User: The target is a DUF2325 domain-containing protein from Bacillota, possibly just one domain of it: MSVVIIGGHERMERIYKDTGKKHGCKVKVFTKMQGNLMKRIGNPDYIVTFTDVVSHKLLDMTMKISRKKNIPNLRCHNSSLQALENALMEVKSNAKVNSLKKNQI

The starting nanobody is: QVQLVESGGGLVQPGRSLRLSCAASGYGFSTWDSAWYRQAPGKQRELVASILSDGRIDYADSVKGRFTISRDNGKNTVYLQMNSLKPEDTAVYYCNVGINFYWGQGTQVTVSS

Modelled complex:
């Protein structure tokens, strides 16, 4: 399962990636706006967005990409490690349900 | 586990109004990013209206001025007021909470003479 993490603290990027691996996820992390973000994000199964620490530009672009590519995006108000753990559990629960209904969206 | 239940669909004549409701149950999301989508037969699902947790509201051009999205946080419910309905508004309307994250089962709206 592939997950893109958007926002949060730059100093936490390695920790975000390691936490994703612990949950069996392939993880990319973008804490700052970058050129060609649409291509760099690709087509992950899920996006998790930290809204407490994120630039407006990165947040708005991520929302546009998520809607255009129909990628599920869970927004988390809190960028703590526990909040990421909770978000990843929610993503995994959603993926389990959606595996039976993926062709209906 | 969040469940979404849409209601308020039906058959109406052109020019009439309907009000759709989407009630959310359960815990597990921290935002009130909500949207209504619709899918007509043989067409792709399209965004109709959205209301984000920060209060930003957007409408598809085809419904702007006729449809109004609103939210009641106390009731955990999102509404779509649809005025001046046209035959081209005929579709199954889907509630979405989170950006593409939680989906309802849909409610049929049919606008016909």
């Amino acid at each position: 399962m592939s997950v893109v993490i958007i926002g949060g603290h730059e100093r936490m990027e390695r920790i975000y990636k390691d936490t994703g691996k612990k949950h069996g996820c392939k993880v990319k992390v973008f804490t700052k706006m970058q050129g060609n973000l649409m291509k760099r994000i690709g087509n992950p199964d899920y996006i998790v967005t930290f809204t407490d620490v994120v630039s407006h530009k990165l947040l708005d672009m991520t929302m546009k990409i998520s809607r255009k590519k129909n990628i599920p995006n869970l927004r988390c108000h809190n960028s703590s490690l526990q909040a990421l753990e909770n978000a990843l559990m929610e993503v995994k629960s959603n993926a389990k349900v959606n595996s039976l209904k993926k062709n209906q969206i | 586990q969040v469940q979404l239940v849409e209601s308020g669909g039906g058959l109406v004549q052109p020019g009439r109004s309907l009000r759709l409701s989407c009630a959310a149950s359960g815990y597990g999301f921290s935002t009130w990013d909500s949207a209504w989508y619709r899918q007509a037969p043989g067409k792709q699902r399209e965004l109709v209206a959205s209301i984000l947790s920060d209060g930003r509201i957007d409408y598809a051009d085809s419904v702007k001025g006729r449809f109004t999205i609103s939210r009641d946080n106390g009731k955990n419910t999102v509404y779509l007021q649809m005025n001046s309905l046209k035959p081209e508004d005929t579709a199954v309307y889907y509630c979405n909470v989170g950006i593409n994250f939680y989906w309802g089962q849909g409610t049929q709206v049919t606008v016909s003479s």

Where do they meet?

Expert: The site spans the target's strand residues Tyr46 and Asn73 to Cys76, nearby loops, and helices carrying Asp60, Met63, Ser66, Glu90 and Asn94. Numbering is sequential along each chain, without an antibody scheme. All structures and binding outcomes here are computed predictions, not assay measurements.

User: The first mutation is Ser30→Asn in the nanobody's CDR1, where serine has no steady target contact. What happens?

Expert: The predicted effect is strongly positive, making this the running best. Asn30 has no steady contact either, but binder Phe29 now packs against target Glu90. The benefit may be indirect, through the loop's shape.

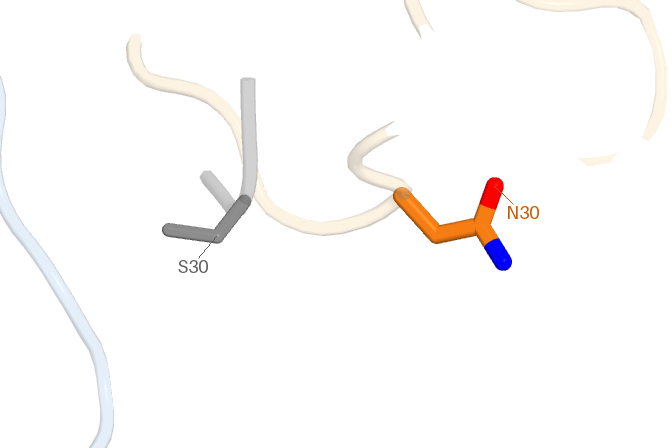
Ser30→Asn, with the old binder overlaid on the new pose and no target residue near enough to draw; close-ups show old side chains gray, new ones orange and target residues blue. In every panel, a dashed line is a polar contact in that particular model; only those that persist from model to model count as bonds in the text.

User: Binder Asp33, also in CDR1, packs against target Arg75 and forms a salt bridge with it. What about Asp33→Glu?

Expert: It is expected to reduce affinity, so Asp33 stays. Glutamate bridges to both target Arg67 and Arg75, but the packing on Arg75 and binder Phe29's contact disappear. The longer side chain may keep the charge while spoiling the fit.

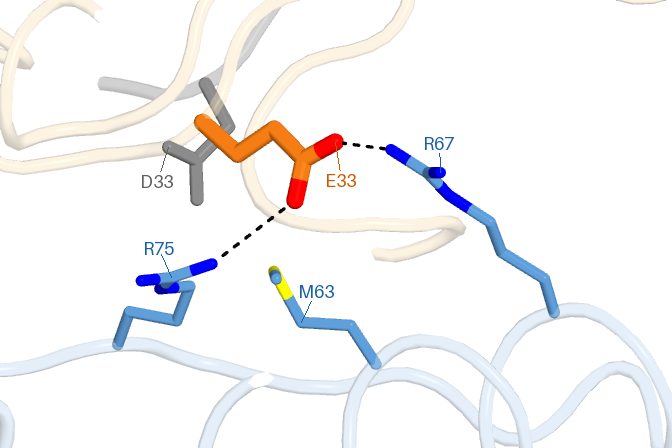
Asp33→Glu with target Met63, Arg67 and Arg75.

User: And Thr31→His in CDR1? The threonine rests against target His77 and hydrogen-bonds to it.

Expert: The predicted effect is neutral, and the running best stands. His31 makes no steady contact and binder Phe29 leaves target Glu90, so those contacts appear dispensable here.

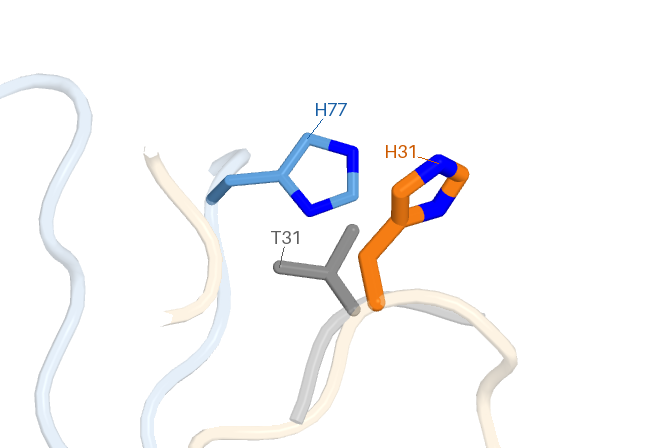
Thr31→His with target His77.

User: In CDR3, binder Tyr102 packs against target Glu90 and hydrogen-bonds to it. How does Tyr102→Gly fare?

Expert: It is expected to reduce affinity sharply and is dropped. No reliable binding pose emerges. Glycine removes both ring and hydroxyl, and may also loosen the loop.

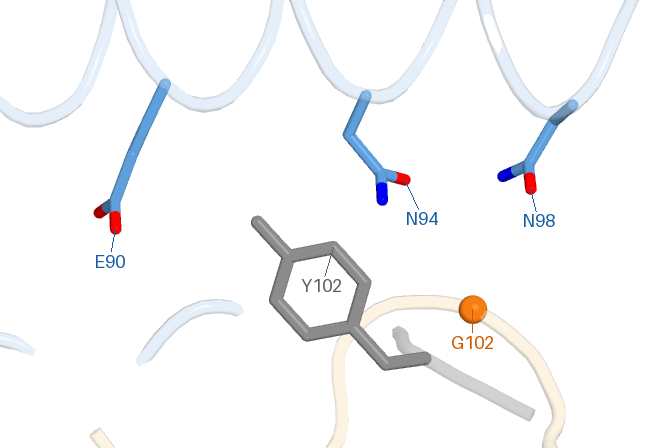
Tyr102→Gly with target Glu90, Asn94 and Asn98.

User: Next door, Phe101 touches target Tyr46, Pro72, Leu74, Glu90, Val91 and Asn94, with a backbone hydrogen bond to Asn94. What does Phe101→Leu do?

Expert: This mutation is expected to enhance affinity and joins Asn30 in the running best. Leucine keeps the hydrogen bond and the packing on Tyr46, Leu74 and Asn94, while the other contacts go, as does binder Phe29's with Glu90. A smaller hydrophobic group may sit more comfortably in this largely nonpolar patch.

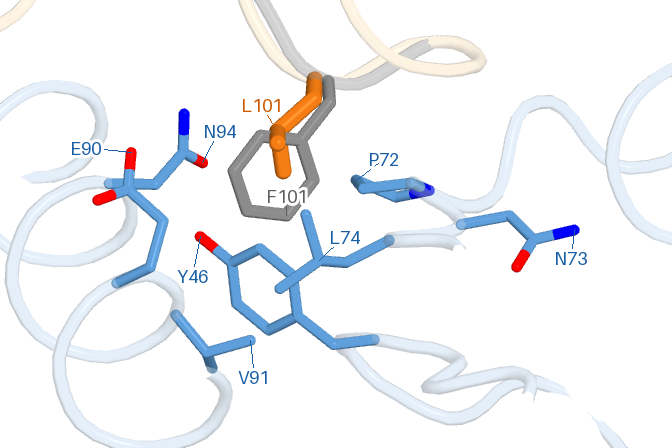
Phe101→Leu with target Tyr46, Pro72, Leu74, Glu90, Val91 and Asn94.

User: Tyr102 now lies against target Glu90 and Asn94, still hydrogen-bonding to Glu90. What about Tyr102→Leu?

Expert: The predicted effect is strongly negative, so tyrosine stays. The design cannot be placed with confidence, suggesting that hydrophobic bulk alone cannot replace a flat ring with a polar tip.

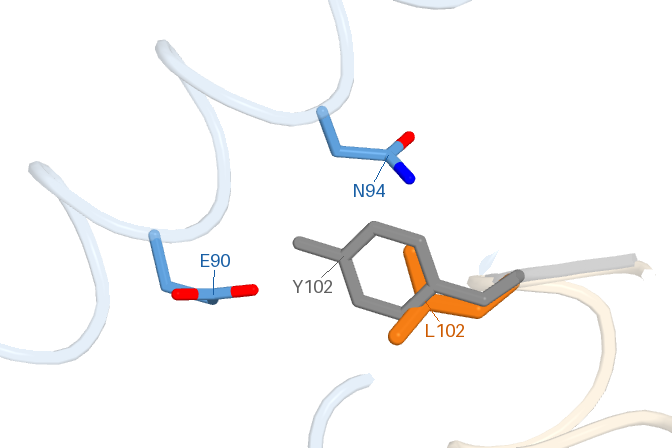
Tyr102→Leu with target Glu90 and Asn94.

User: In CDR2, binder Asp54 only grazes target Arg75. What comes of Asp54→Arg?

Expert: A large reduction in affinity is expected, and the design is set aside. Arginine gains a hydrogen bond to target His56 and a salt bridge to Asp60. However, binder Ile99 trades its packing on Asn73 for Ser66, and Tyr102 loses Asn94. Positive charge near Arg75 may be unwelcome, and the new contacts may pull CDR3 out of place.

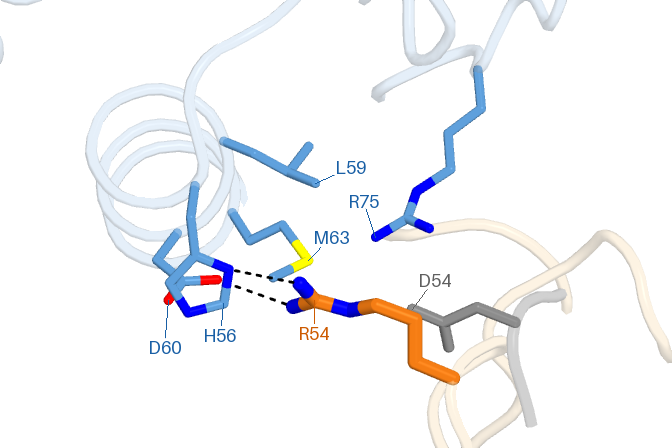
Asp54→Arg with target His56, Asp60, Met63 and Arg75.

User: Ser34 in CDR1 has no steady contact with the target. What about Ser34→Met?

Expert: Its predicted effect is strongly negative, with no dependable pose, so serine remains. Target contacts do not explain this; methionine might crowd the nanobody's own structure.

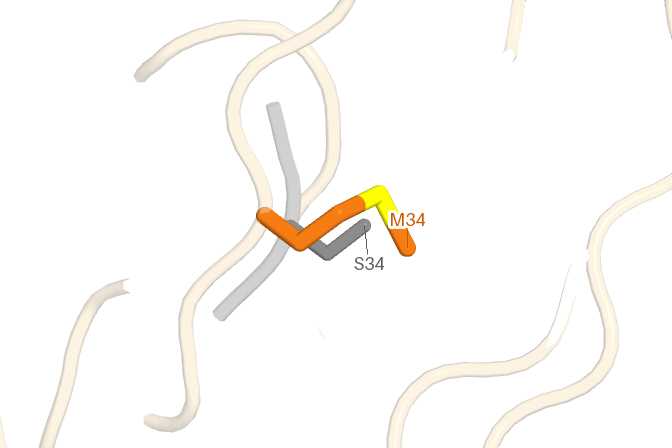
Ser34→Met, with no target residue near enough to draw.

User: Asn100 in CDR3 hydrogen-bonds to the backbone of target Ser66 and packs against Asn70 and Ile71. How does Asn100→Gln do?

Expert: It is expected to reduce affinity greatly and is not kept. The pose becomes uncertain. Glutamine offers the same amide one carbon farther out, which probably misplaces it for the backbone bond.

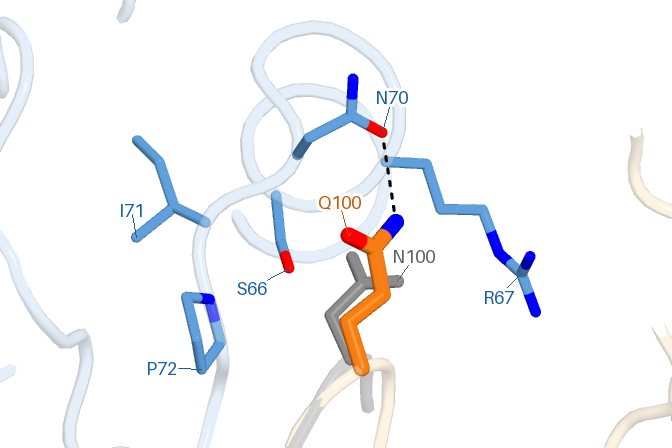
Asn100→Gln with target Ser66, Asn70 and Ile71.

User: And Ser53→Thr in CDR2, where serine brushes target Arg75 and His77?

Expert: The predicted effect is negative, leaving the running best unchanged. Threonine brushes only Arg75. Such faint contacts explain little, though its branched side chain may constrain the loop.

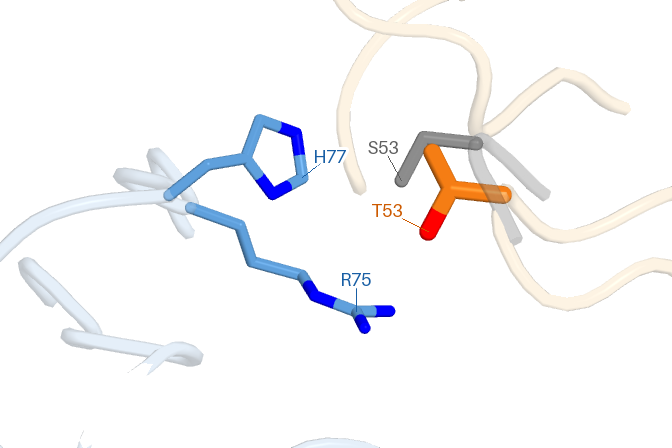
Ser53→Thr with target Arg75 and His77.

User: Binder Leu101 sits against target Tyr46, Leu74 and Asn94, with its backbone bonded to Asn94. What happens with Leu101→Gly?

Expert: Affinity is expected to fall steeply, so leucine stays. No convincing pose is found. Glycine could in principle still make the backbone bond, but has no side chain to cover the hydrophobic patch.

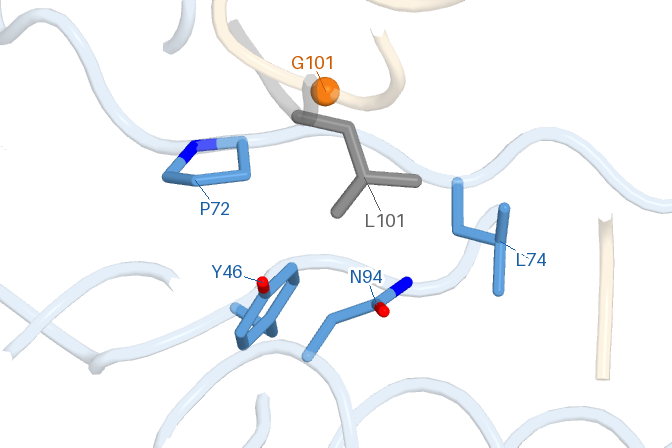
Leu101→Gly with target Tyr46, Pro72, Leu74 and Asn94.

User: Ile99 in CDR3 packs against target Met63, Arg67 and Asn73, and shares a backbone-to-backbone hydrogen bond with Asn73. What about Ile99→His?

Expert: Here the predicted effect is strongly negative, and the mutation is discarded. Its binding mode is unresolved. Isoleucine suits both a methionine neighbor and a strand-like backbone, and a polar ring probably serves neither as well.

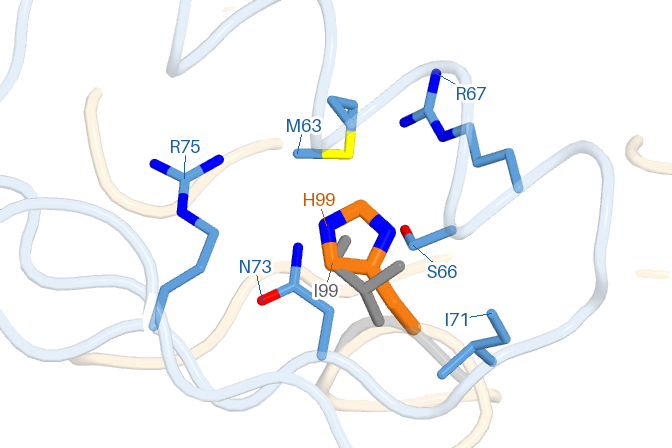
Ile99→His overlaid on the earlier design's pose, with target Met63, Arg67 and Asn73.

User: What does Tyr102→Glu do to the binder position that hydrogen-bonds to target Glu90 and packs against Glu90 and Asn94?

Expert: It is expected to reduce affinity severely and is not carried forward. Again there is no trustworthy pose. The ring is gone, and a carboxylate would likely repel Glu90.

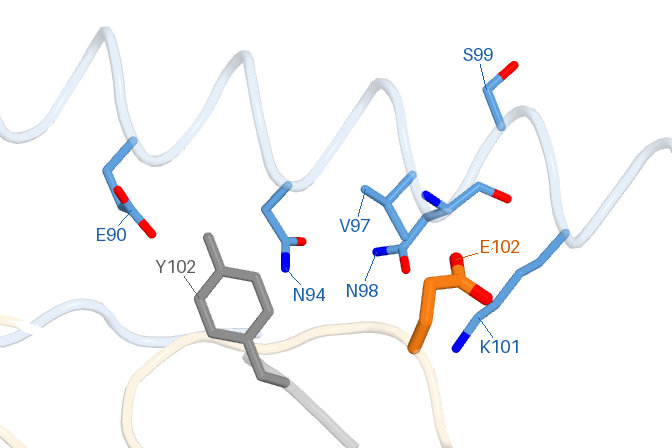
Tyr102→Glu overlaid on the earlier design's pose, with target Glu90, Asn94 and Lys101.

User: In the running best, Thr31 packs against target His77. How about Thr31→Leu?

Expert: The predicted effect is large and negative, so threonine stays. Leucine only skims target Arg75. Histidine lost the His77 contact without penalty in an earlier background, so that loss alone is a poor explanation. This spot may prefer a polar side chain.

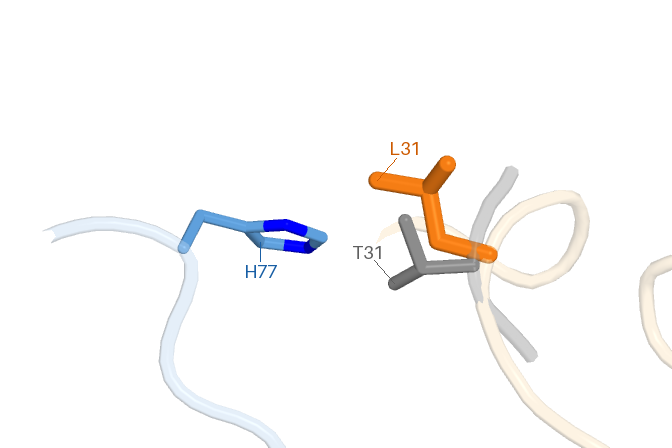
Thr31→Leu, with the old binder overlaid on the new pose, beside target His77.

User: Ser53 still lightly touches target Arg75 and His77. What about Ser53→Asp?

Expert: An enhancement of affinity is expected, and Asp53 enters the running best. It has no steady contact itself, but binder Thr31 now packs against Arg75 and hydrogen-bonds to its backbone. Negative charge near that arginine may help seat CDR1, something threonine at 53 could not offer.

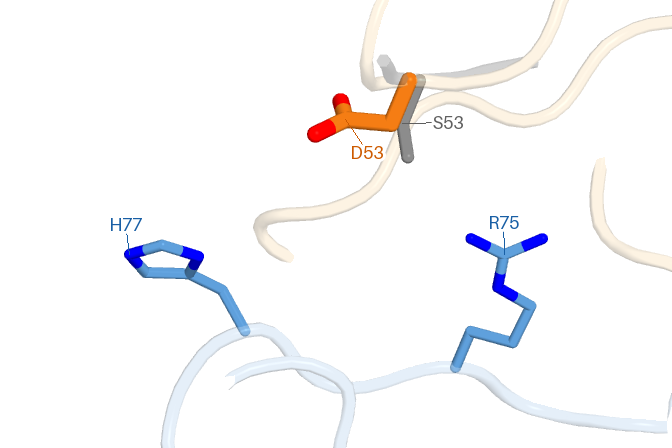
Ser53→Asp with target Arg75 and His77.

User: And Leu101→Lys? Leucine retains its packing on target Tyr46, Leu74 and Asn94, and its backbone bond to Asn94.

Expert: The predicted effect is strongly negative, and the running best holds. The design has no well-defined pose. Burying a charge against Tyr46 and Leu74 is probably costly.

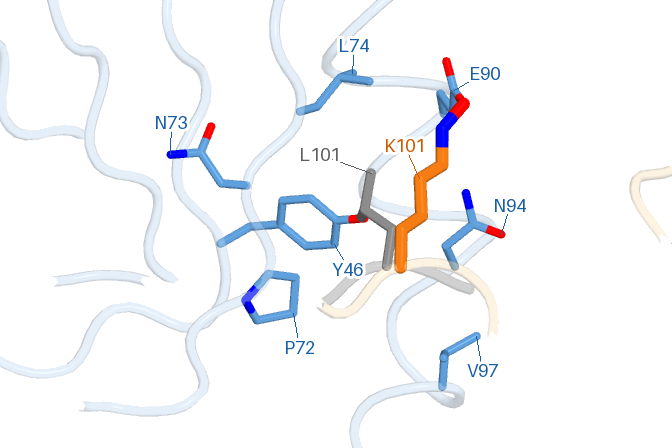
Leu101→Lys with target Tyr46, Leu74, Glu90 and Asn94.

User: Tyr102 currently hydrogen-bonds to target Glu90 and rests on Asn94. How does Tyr102→Phe compare?

Expert: It is expected to reduce affinity, so tyrosine is retained. Phenylalanine packs against Glu90 and Asn94 but lacks the hydrogen bond. Unlike glycine, leucine and glutamate, it keeps a pose, suggesting that the ring seats the loop and the hydroxyl adds to that.

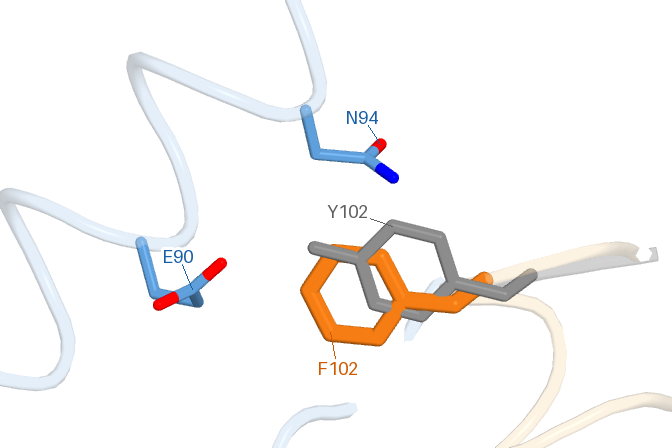
Tyr102→Phe with target Glu90 and Asn94.

User: What about Asp33→Glu in this background, where aspartate forms a salt bridge with target Arg75?

Expert: This time the predicted effect is strongly negative, and Asp33 stays. The salt bridge survives and binder Trp32 gains packing on target Leu74, but Thr31 loses its backbone bond and packing with Arg75. As before, the extra length seems to disturb neighboring CDR1 contacts.

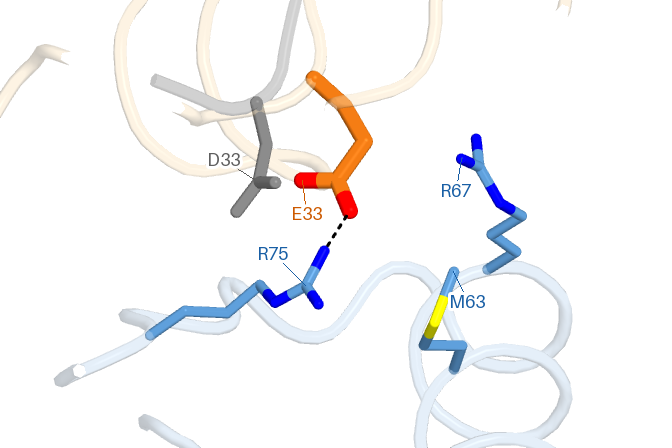
Asp33→Glu with target Met63, Arg67 and Arg75.

User: Binder Arg56 in CDR2 forms a salt bridge with target Asp60. What does Arg56→Glu do?

Expert: Affinity is expected to stay about the same, so the running best keeps arginine. Glu56 makes no steady contact. The bridge apparently contributes little, perhaps because it is exposed to water.

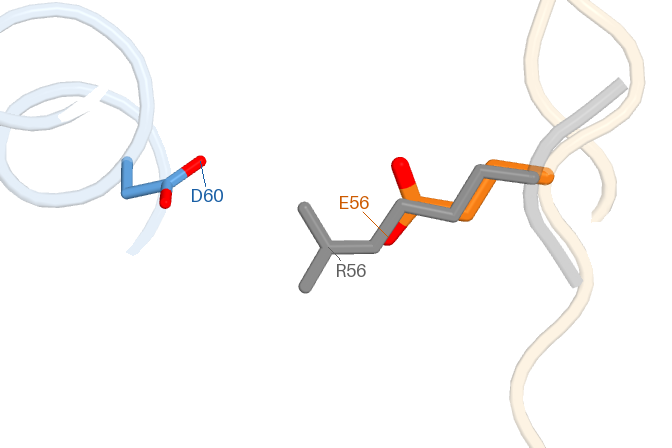
Arg56→Glu with target Asp60.

User: Which design is best overall?

Expert: The one carrying Ser30→Asn, Phe101→Leu and Ser53→Asp. It is expected to enhance affinity greatly over the start, although its predicted interface is only moderately confident.

Its sequence is: QVQLVESGGGLVQPGRSLRLSCAASGYGFNTWDSAWYRQAPGKQRELVASILDDGRIDYADSVKGRFTISRDNGKNTVYLQMNSLKPEDTAVYYCNVGINLYWGQGTQVTVSS

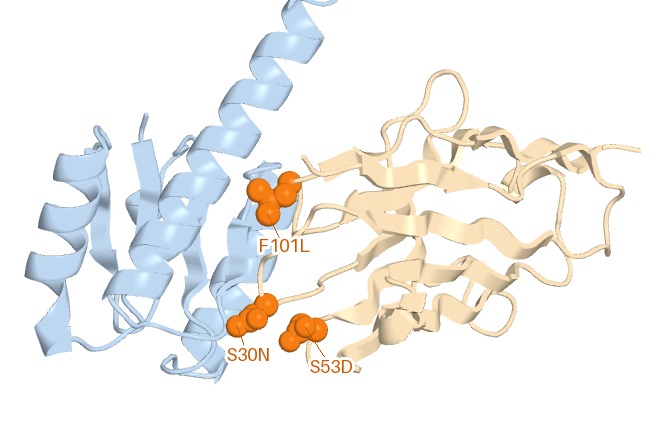
The final complex, with the target pale blue, the binder pale orange and side chains differing from the start as orange spheres.

User: So what does this target want from a binder?

Expert: The predictions favor an interface carried by binder positions 99 to 102. Ile99 supplies a branched hydrophobic group against target Met63 and pairs its backbone with Asn73. Asn100 offers a short amide to the backbone around Ser66. Leu101 gives the Tyr46 and Leu74 patch a medium-sized nonpolar side chain, and Tyr102 provides a ring against Asn94 and a hydroxyl for Glu90.

Around target Arg75, they favor a short acid at binder position 33, a polar residue such as threonine at 31 and aspartate at 53. Asn30, like Asp53, seems to help indirectly, while the bridge from binder Arg56 to target Asp60 looks optional.

They disfavor lengthening Asp33 or Asn100, histidine at 99, glycine or lysine at 101, and losing the ring at 102. Leucine at 31, methionine at 34, threonine at 53 and arginine at 54 are also best avoided. An extra salt bridge is not predicted to help when the surrounding fit suffers.